The target is a cupin domain-containing protein from Chloroflexota.

Target sequence: MPEPNEIRATKEEMKRVKRCWALPSIQLGPGAVAHLFAAKNMTVSFISQEPHCSFRVHSHEPEEIVIVLEGERDEIVDGKLYRITSGDIMTVPSGAAHGSYTHESGCKVIEVFSPPRLDLLARLQPSEGK

Starting nanobody, numbered sequentially along the chain: QVQLQESGGGLVQAGGSLRVSCAASGRTVRKYLMAWFRQAPGKEREFLAAMIANVYTMYGDSVRGRFTISRDYAKNSVDLQLDGLRPEDTAVYYCAAFKLPKYPLNPRNADYWGQGTQVTVSS

A model of the two together, with the target as the first chain:
Amino acid sequence: MPEPNEIRATKEEMKRVKRCWALPSIQLGPGAVAHLFAAKNMTVSFISQEPHCSFRVHSHEPEEIVIVLEGERDEIVDGKLYRITSGDIMTVPSGAAHGSYTHESGCKVIEVFSPPRLDLLARLQPSEGK
Amino acid sequence: QVQLQESGGGLVQAGGSLRVSCAASGRTVRKYLMAWFRQAPGKEREFLAAMIANVYTMYGDSVRGRFTISRDYAKNSVDLQLDGLRPEDTAVYYCAAFKLPKYPLNPRNADYWGQGTQVTVSS
């Protein structure tokens, strides 16, 4: 039970709560869509990957955490393959070369970056209806 | 090819407000991360605020809660509302554009700069 001085957020205050798959999105590549959320010190990416999808090896300064929600993928980090499946979490160090492959099933993953991925956020289209 | 021009600076008393504007050529506000920096005499350029599309804004720690970045579509400008001004806010205020932004926003990595507009806050 809430404490006596704990009160429910109003409808306006509830606006800080977001539906992750309804967030603005970008096409990461063929078969992969990311819905992006920016916090002060982090970026969160909610990714849906189709089966047989690959991301080419790349790197970025922000450290990355990958959390697998559904399905599985191979994560490539510095040339090594790590099979990760639902419920798994791993890190990708700052600057490490990494990529991914999905297999017979696709996956849904959360990727968390710190500091923020401004390059990803800059790929969002303006929301003014064009 | 991109040109940025700041305006709206001036002299204001402590506690006062000013609005500085960054007019951009073409559709720069839509394509690039737009940012405001300031530089006081003898100091390095300090990040104040940035706007990425119409979805996200970022603020420097020293100005959080006092400054507000916004977009003015009619003027094709990115504006910075300066409230609660203090003498230590005295500086030249610069607009910058980043084609491929990376954290942290380092002034050395800006692709375009305006000429700056002077803000002077008297005590």
């Amino acid at each position: 039970m809430p404490e006596p001085n704990e009160i429910r957020a109003t409808k306006e205050e509830m606006k800080r709560v977001k539906r992750c798959w309804a967030l603005p999105s970008i096409q990461l590549g063929p078969g992969a869509v990311a819905h992006l959320f920016a916090a002060k010190n982090m970026t969160v990416s909610f990714i849906s990957q189709e089966p047989h999808c690959s991301f080419r090896v790349h790197s970025h300064e922000p450290e990355e955490i990958v959390i697998v929600l559904e399905g599985e993928r191979d994560e490539i980090v510095d040339g090594k393959l790590y099979r990760i499946t639902s419920g798994d979490i791993m890190t990708v160090p700052s600057g490490a070369a990494h990529g991914s492959y999905t297999h017979e099933s696709g996956c849904k993953v959360i990727e968390v970056f710190s500091p923020p991925r401004l390059d990803l956020l800059a790929r969002l289209q303006p929301s003014e209806g064009k | 090819q991109v040109q940025l021009q700041e305006s709206g600076g001036g002299l204001v008393q402590a506690g006062g407000s000013l609005r500085v504007s960054c007019a951009a050529s073409g559709r720069t506000v839509r394509k690039y991360l737009m940012a405001w920096f300031r530089q006081a005499p003898g100091k390095e350029r300090e990040f104040l605020a940035a706007m990425i599309a119409n979805v996200y804004t970022m603020y420097g720690d020293s100005v959080r809660g006092r400054f507000t970045i916004s977009r003015d579509y009619a003027k094709n400008s990115v504006d910075l509302q300066l409230d609660g001004l203090r003498p230590e806010d005295t500086a030249v205020y610069y607009c910058a554009a980043f084609k491929l932004p990376k954290y942290p926003l380092n002034p050395r990595n800006a692709d375009y700069w305006g000429q700056g507009t002077q803000v002077t806050v008297s005590s």

All structures and binding effects here come from computation, not measurement.

## Step 1: position 52

Isoleucine 52 in CDR2, which rests against the target's helical Leu121 and Ala122, goes to tyrosine. The sequence containing this mutation is predicted to bind far more loosely than the starting template. No reliable pose emerges, but the ring may be too bulky to fit against the helix.

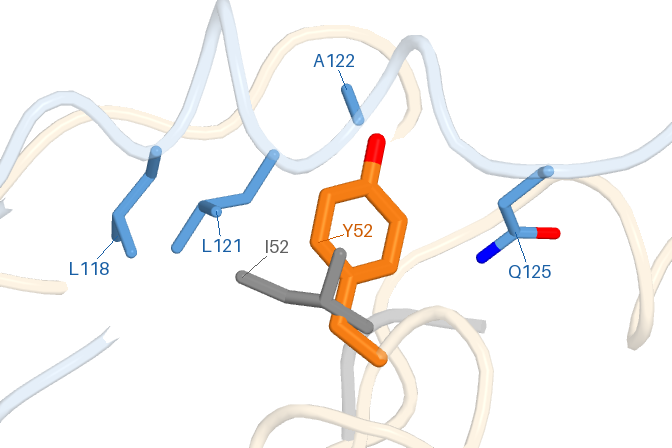
Isoleucine 52 to tyrosine near target Leu121 and Ala122, with the old side chain gray, the new one orange and target residues blue. Here and below, any dashes link polar atoms that lie close in one sampled model; the description keeps to bonds found in a majority of the models.

## Step 2: positions 56 and 102

Tyrosine 56 (CDR2) goes to aspartate and lysine 102 (CDR3) to isoleucine. Tyr56 hydrogen-bonds to the target's Leu36 backbone and contacts Phe37, Ala38, Leu121 and Leu124, while Lys102 only grazes target Leu118. The pair's predicted affinity trails the template's by a wide margin, with no dependable pose. Putting a charge among nonpolar residues is a plausible cause, though the mutations can't be separated.

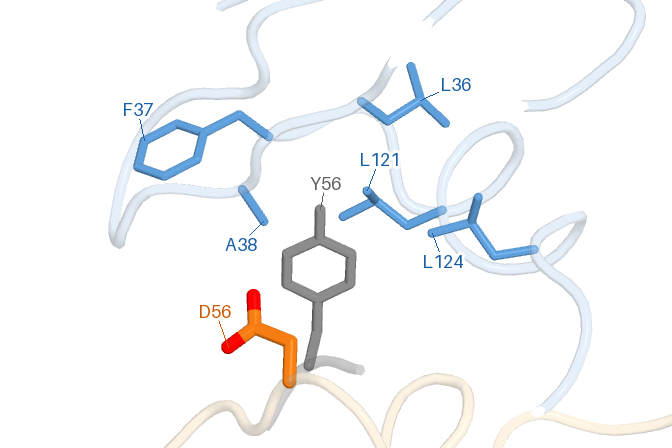
Tyrosine 56 to aspartate, laid onto the earlier pose, by target Leu36, Phe37, Ala38, Leu121 and Leu124.

## Step 3: position 53

Alanine 53 in CDR2, which just brushes target Leu124 and Pro126, becomes serine. With serine, the modelled binder holds the target much more firmly, and this becomes the template. Ser53 hydrogen-bonds to the backbone of target Ala122 and Leu124 and packs against Leu124. Binder Arg30 also picks up target Pro126, and Tyr56 adds packing on Leu36. A small hydroxyl probably suits the backbone groups left exposed where the target helix ends.

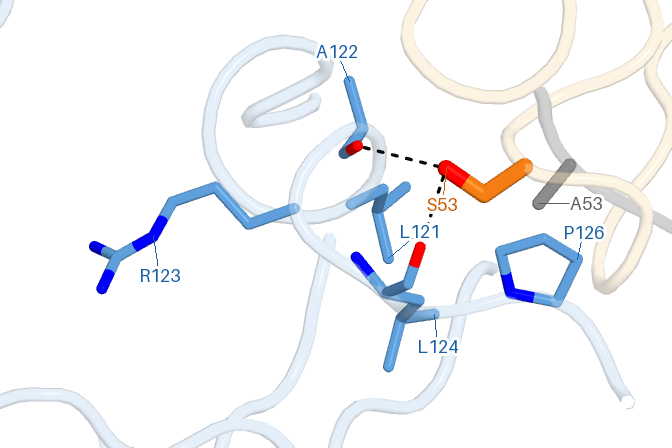
Alanine 53 to serine beside target Ala122, Leu124 and Pro126.

## Step 4: position 103

Tyrosine 103 in CDR3, which lies against target Pro115, Pro116 and Leu118, becomes isoleucine. Relative to the template, this seems to strongly disfavor the modelled complex. There is no trustworthy pose, but a branched side chain probably can't cover the prolines as a flat ring does.

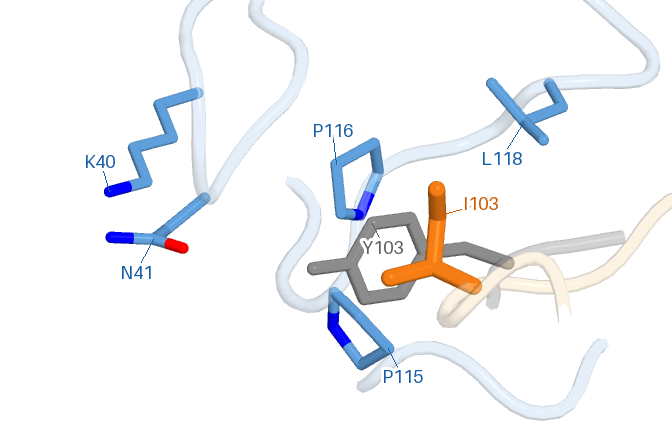
Tyrosine 103 to isoleucine near target Pro115, Pro116 and Leu118.

## Step 5: position 53

Serine 53, bonded to the backbone of target Ala122 and Leu124, becomes threonine. The substitution is about neutral for predicted affinity, so serine stays. Thr53 keeps the Leu124 hydrogen bond and packs on both residues, perhaps making up for the lost bond to Ala122.

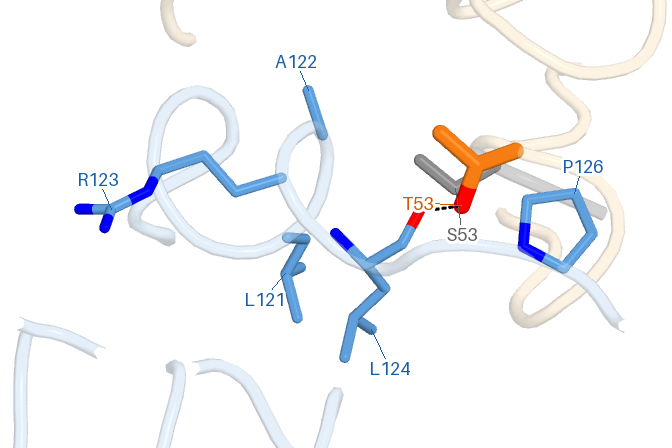
Serine 53 to threonine beside target Ala122 and Leu124.

## Step 6: position 56

Tyrosine 56, which bridges the target's Leu36 strand and its Leu121 and Leu124, becomes glutamate. This sequence is predicted to bind much more loosely. The pose shifts, leaving Glu56 against target Ala38 and Ala39. Binder Ile52 gains Leu118, but Ser53 loses its hydrogen bonds and Arg30 leaves Pro126. A carboxylate is likely a poor match for the ring's greasy site.

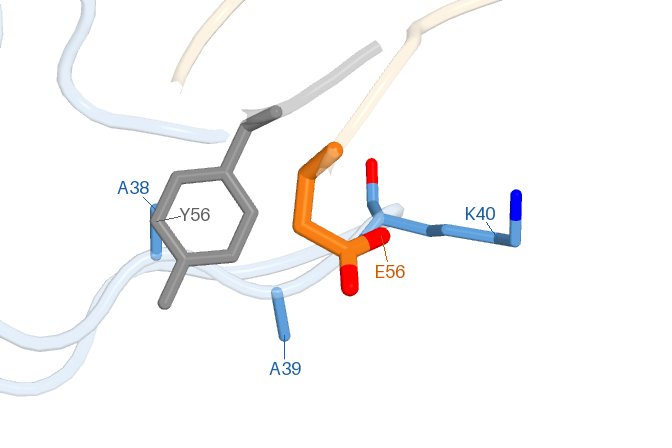
Tyrosine 56 to glutamate, with the old binder laid onto the new pose, near target Ala38, Ala39 and Lys40.

## Step 7: positions 56 and 103

Tyrosine 56 goes to phenylalanine and tyrosine 103 to asparagine. The first bonds to target Leu36 and packs around it, and the second covers Pro115, Pro116 and Leu118. The computed affinity falls far short of the template's, and no convincing pose results. Either the missing hydroxyl at 56 or the missing ring at 103 could be responsible.

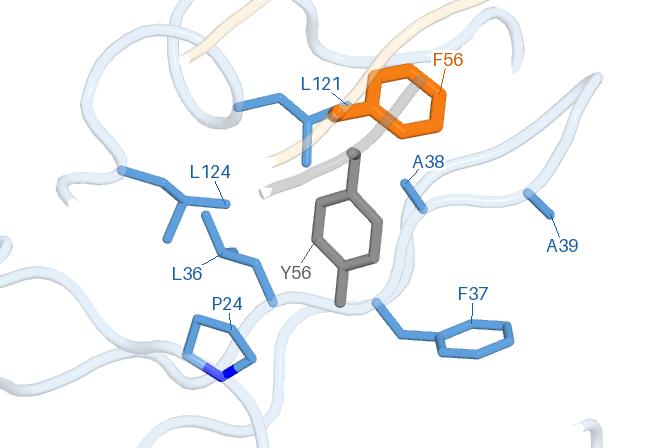
Tyrosine 56 to phenylalanine among target Leu36, Phe37, Ala38, Leu121 and Leu124.

## Step 8: positions 31 and 102

Lysine 31 (CDR1), which has no steady target contact, goes to phenylalanine, and lysine 102, which skims target Leu118, goes to valine. With both, the binder is expected to hold the target far less firmly, and no reliable pose is found. The original contacts don't explain this or single out either mutation.

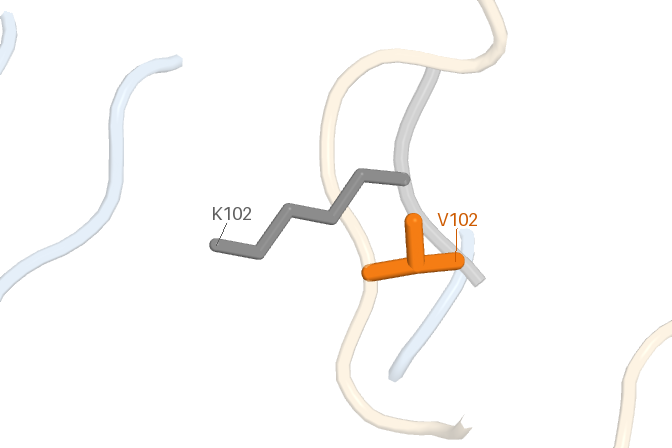
Lysine 102 to valine, with no target residue close enough to draw.

## Step 9: position 101

Proline 101 in CDR3 becomes isoleucine. The proline contacts target Leu118 and Ala122 and makes a backbone-to-backbone hydrogen bond with Asp119. Relative to the template, the mutation seems to disfavor the predicted complex. Ile101 touches the same residues without that bond. Binder Ile52 gains Leu118, but Ser53's hydrogen bonds and Arg30's contact with Pro126 disappear. Proline's rigidity may help seat the binder on the helix.

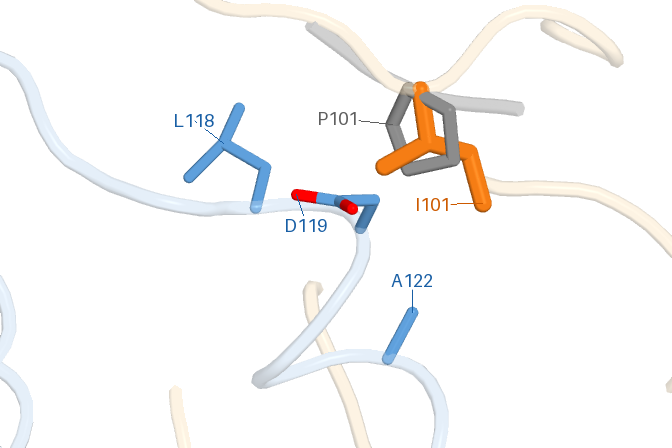
Proline 101 to isoleucine against target Leu118, Asp119 and Ala122.

## Step 10: positions 54 and 55

In CDR2, asparagine 54, which touches target Pro126, goes to glycine, and valine 55, which touches Pro24 and Leu124, goes to isoleucine. The double substitution enhances predicted affinity and becomes the template. Gly54 makes no steady contact, while Ile55 packs on target Leu124 and Pro126. Glycine may ease the turn, or isoleucine may fill the nonpolar surface better, but neither can be credited alone.

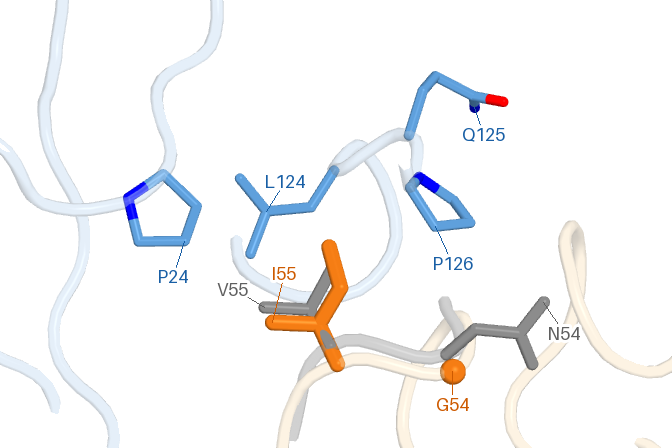
Asparagine 54 to glycine and valine 55 to isoleucine near target Pro24, Leu124 and Pro126.

## Step 11: position 56

Tyrosine 56, still bonded to the target's Leu36 backbone, goes to phenylalanine, this time alone. The resulting sequence is predicted to bind far more loosely. Phe56 keeps target Leu36, Ala38, Leu121 and Leu124 but loses the hydrogen bond and the Phe37 contact. Only the hydroxyl differs, so it likely anchors the ring to the strand.

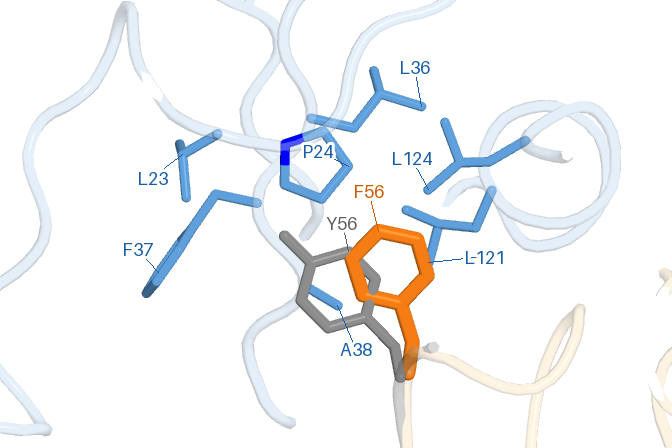
Tyrosine 56 to phenylalanine near target Leu36, Phe37, Ala38, Leu121 and Leu124.

## Step 12: position 32

Tyrosine 32 in CDR1, which has no lasting target contact, becomes proline. The predicted affinity exceeds the template's, so proline is carried forward. Pro32 packs on target Ala122. Binder Arg30 trades Pro126 for a hydrogen bond to Ala122's backbone, and Ser53 adds one to Leu121's. The compact, rigid residue may let CDR1 settle against the end of the helix.

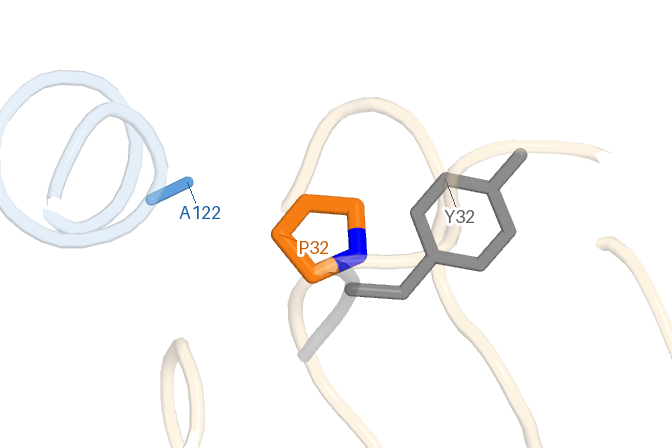
Tyrosine 32 to proline beside target Ala122.

## Step 13: position 103

Tyrosine 103, spanning target Pro115, Pro116 and Leu118, becomes arginine. With arginine, the modelled binder holds the target less firmly. Arg103 reaches Pro116 and Leu118 but misses Pro115, and binder Arg64 ends up near the like-charged target Lys40. The long side chain apparently replaces only part of the ring's packing.

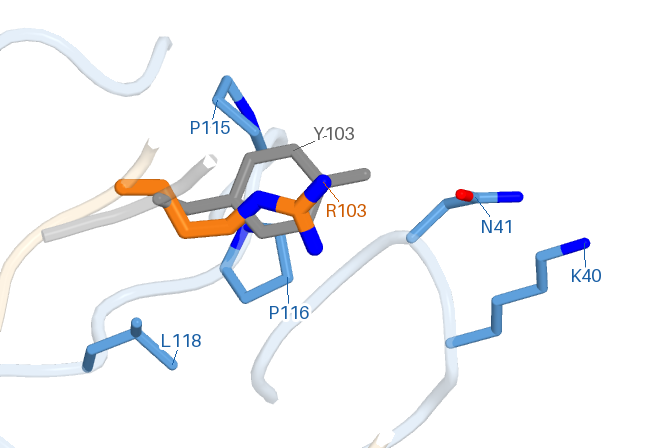
Tyrosine 103 to arginine near target Lys40, Pro115, Pro116 and Leu118.

## Step 14: position 55

Isoleucine 55, which in this template contacts target Pro24, Leu124 and Pro126, becomes glutamate. The mutation seems to strongly disfavor the computed complex. The pose moves, and Glu55 keeps only Pro24. Binder Pro101 bonds to Asp119, but Arg30 and Pro32 lose Ala122, and Ser53 loses its bond to Leu121. This nonpolar patch probably can't accommodate a charge.

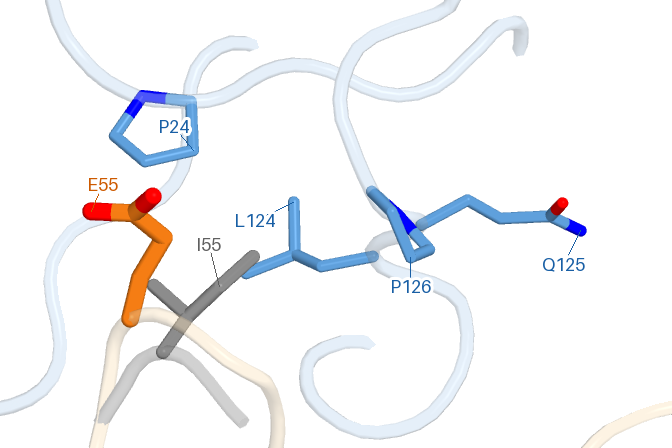
Isoleucine 55 to glutamate near target Pro24, Leu124 and Pro126.

## Step 15: position 53

Serine 53, now bonded to the backbone of target Leu121, Ala122 and Leu124, becomes asparagine. The substitution sharply reduces predicted affinity. Asn53 still bonds to Ala122 and Leu124 but loses the Leu121 bond and the packing on Leu124. Elsewhere, binder Pro101 bonds to Asp119 and Arg64 approaches the like-charged Lys40. The amide may be too large to nestle in as a hydroxyl does.

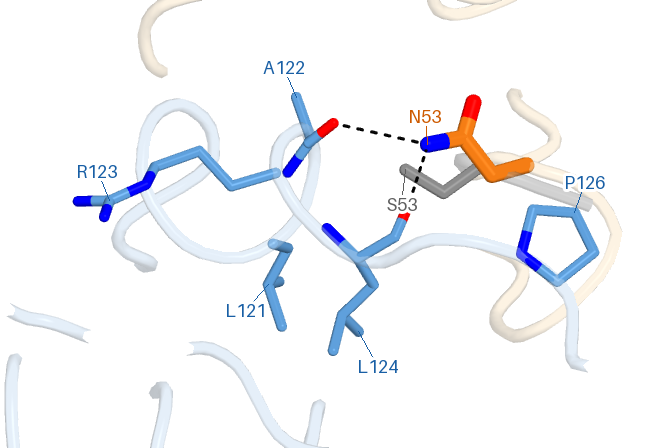
Serine 53 to asparagine beside target Leu121, Ala122 and Leu124.

## Step 16: position 102

Lysine 102, which in this template forms a salt bridge with target Glu61, becomes aspartate. This sequence is predicted to bind about as tightly, and lysine stays. Asp102 loses the bridge and only grazes target Leu118. Since reversing the charge matters so little, the bridge probably contributes little.

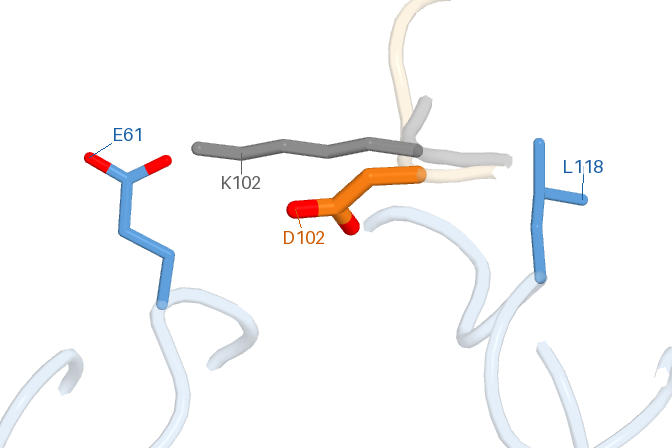
Lysine 102 to aspartate near target Glu61 and Leu118.

## Step 17: position 103

Tyrosine 103, on target Pro115, Pro116 and Leu118, goes to asparagine by itself. The computed affinity trails the template's badly. Asn103 makes only glancing contact with Leu118, and binder Leu105 loses that residue too. A short polar side chain likely leaves this nonpolar surface uncovered.

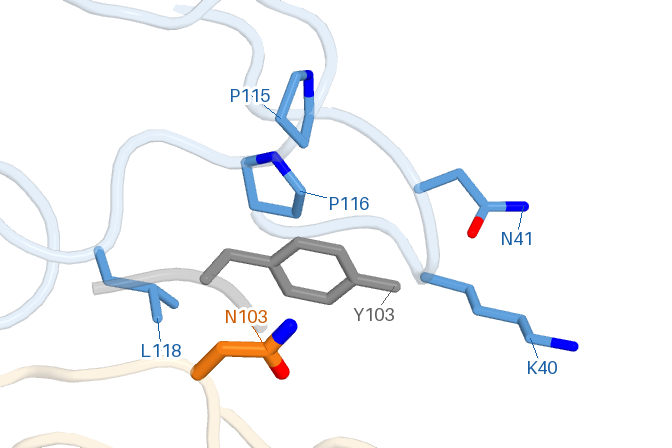
Tyrosine 103 to asparagine near target Pro115, Pro116 and Leu118.

## Step 18: position 53

Serine 53, bonded to the backbone of target Leu121, Ala122 and Leu124, becomes phenylalanine. With it, the binder is predicted to hold the target much less firmly. Phe53 rests on target Ala122 and Gln125 without those bonds. Binder Pro32 loses Ala122, Ile55 loses Pro126 and Tyr56 loses Leu121, which suggests the ring wedges the surfaces apart.

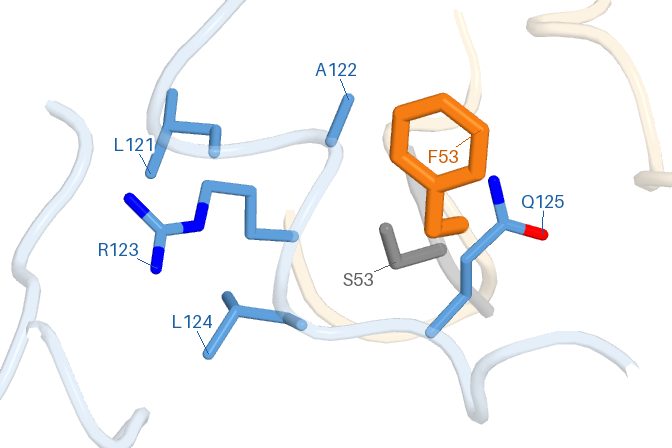
Serine 53 to phenylalanine near target Ala122, Leu124 and Gln125.

## What the target wants

The best design is the template from step 12: QVQLQESGGGLVQAGGSLRVSCAASGRTVRKPLMAWFRQAPGKEREFLAAMISGIYTMYGDSVRGRFTISRDYAKNSVDLQLDGLRPEDTAVYYCAAFKLPKYPLNPRNADYWGQGTQVTVSS

It carries tyrosine 32 to proline, alanine 53 to serine, asparagine 54 to glycine and valine 55 to isoleucine. Its interface is confidently modelled, and its predicted binding is far stronger than the starting nanobody's.

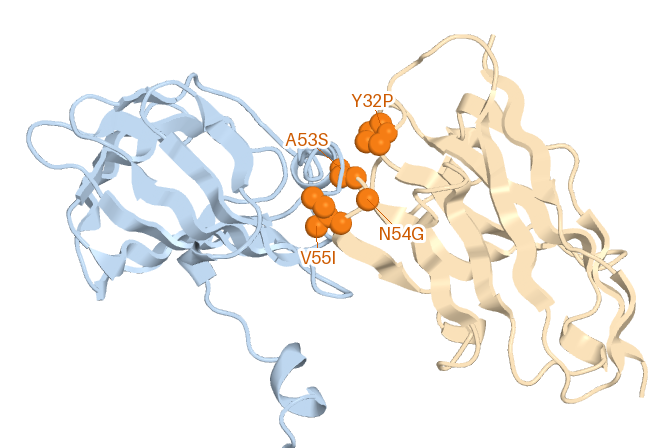
The final complex, with the target pale blue, the binder pale orange and the mutated side chains as orange spheres.

The predictions favor a binder that covers the nonpolar surface around the target's Leu118 to Leu124 and hydrogen-bonds to exposed backbone. Tyrosine is favored at 56, where both ring and hydroxyl engage the Leu36 strand, and at 103, where the ring covers Pro115, Pro116 and Leu118. Position 53 wants a small hydroxyl at the helix end: serine, or threonine in the one template where it is tried.

Around these, the models prefer prolines at 32 and 101 against Ala122, isoleucine at 52 against Leu121, and glycine 54 paired with isoleucine 55. Binder Arg30, Leu105 and the salt bridge from Asp61 to target Lys40 also belong to the interface, but go untested.

The predictions argue against acidic residues at 55 or 56, bulk at 52 or 53, and replacing either key tyrosine. Position 102 tolerates a charge reversal, but both variants with a hydrophobic residue there fare poorly, although each carries a second mutation.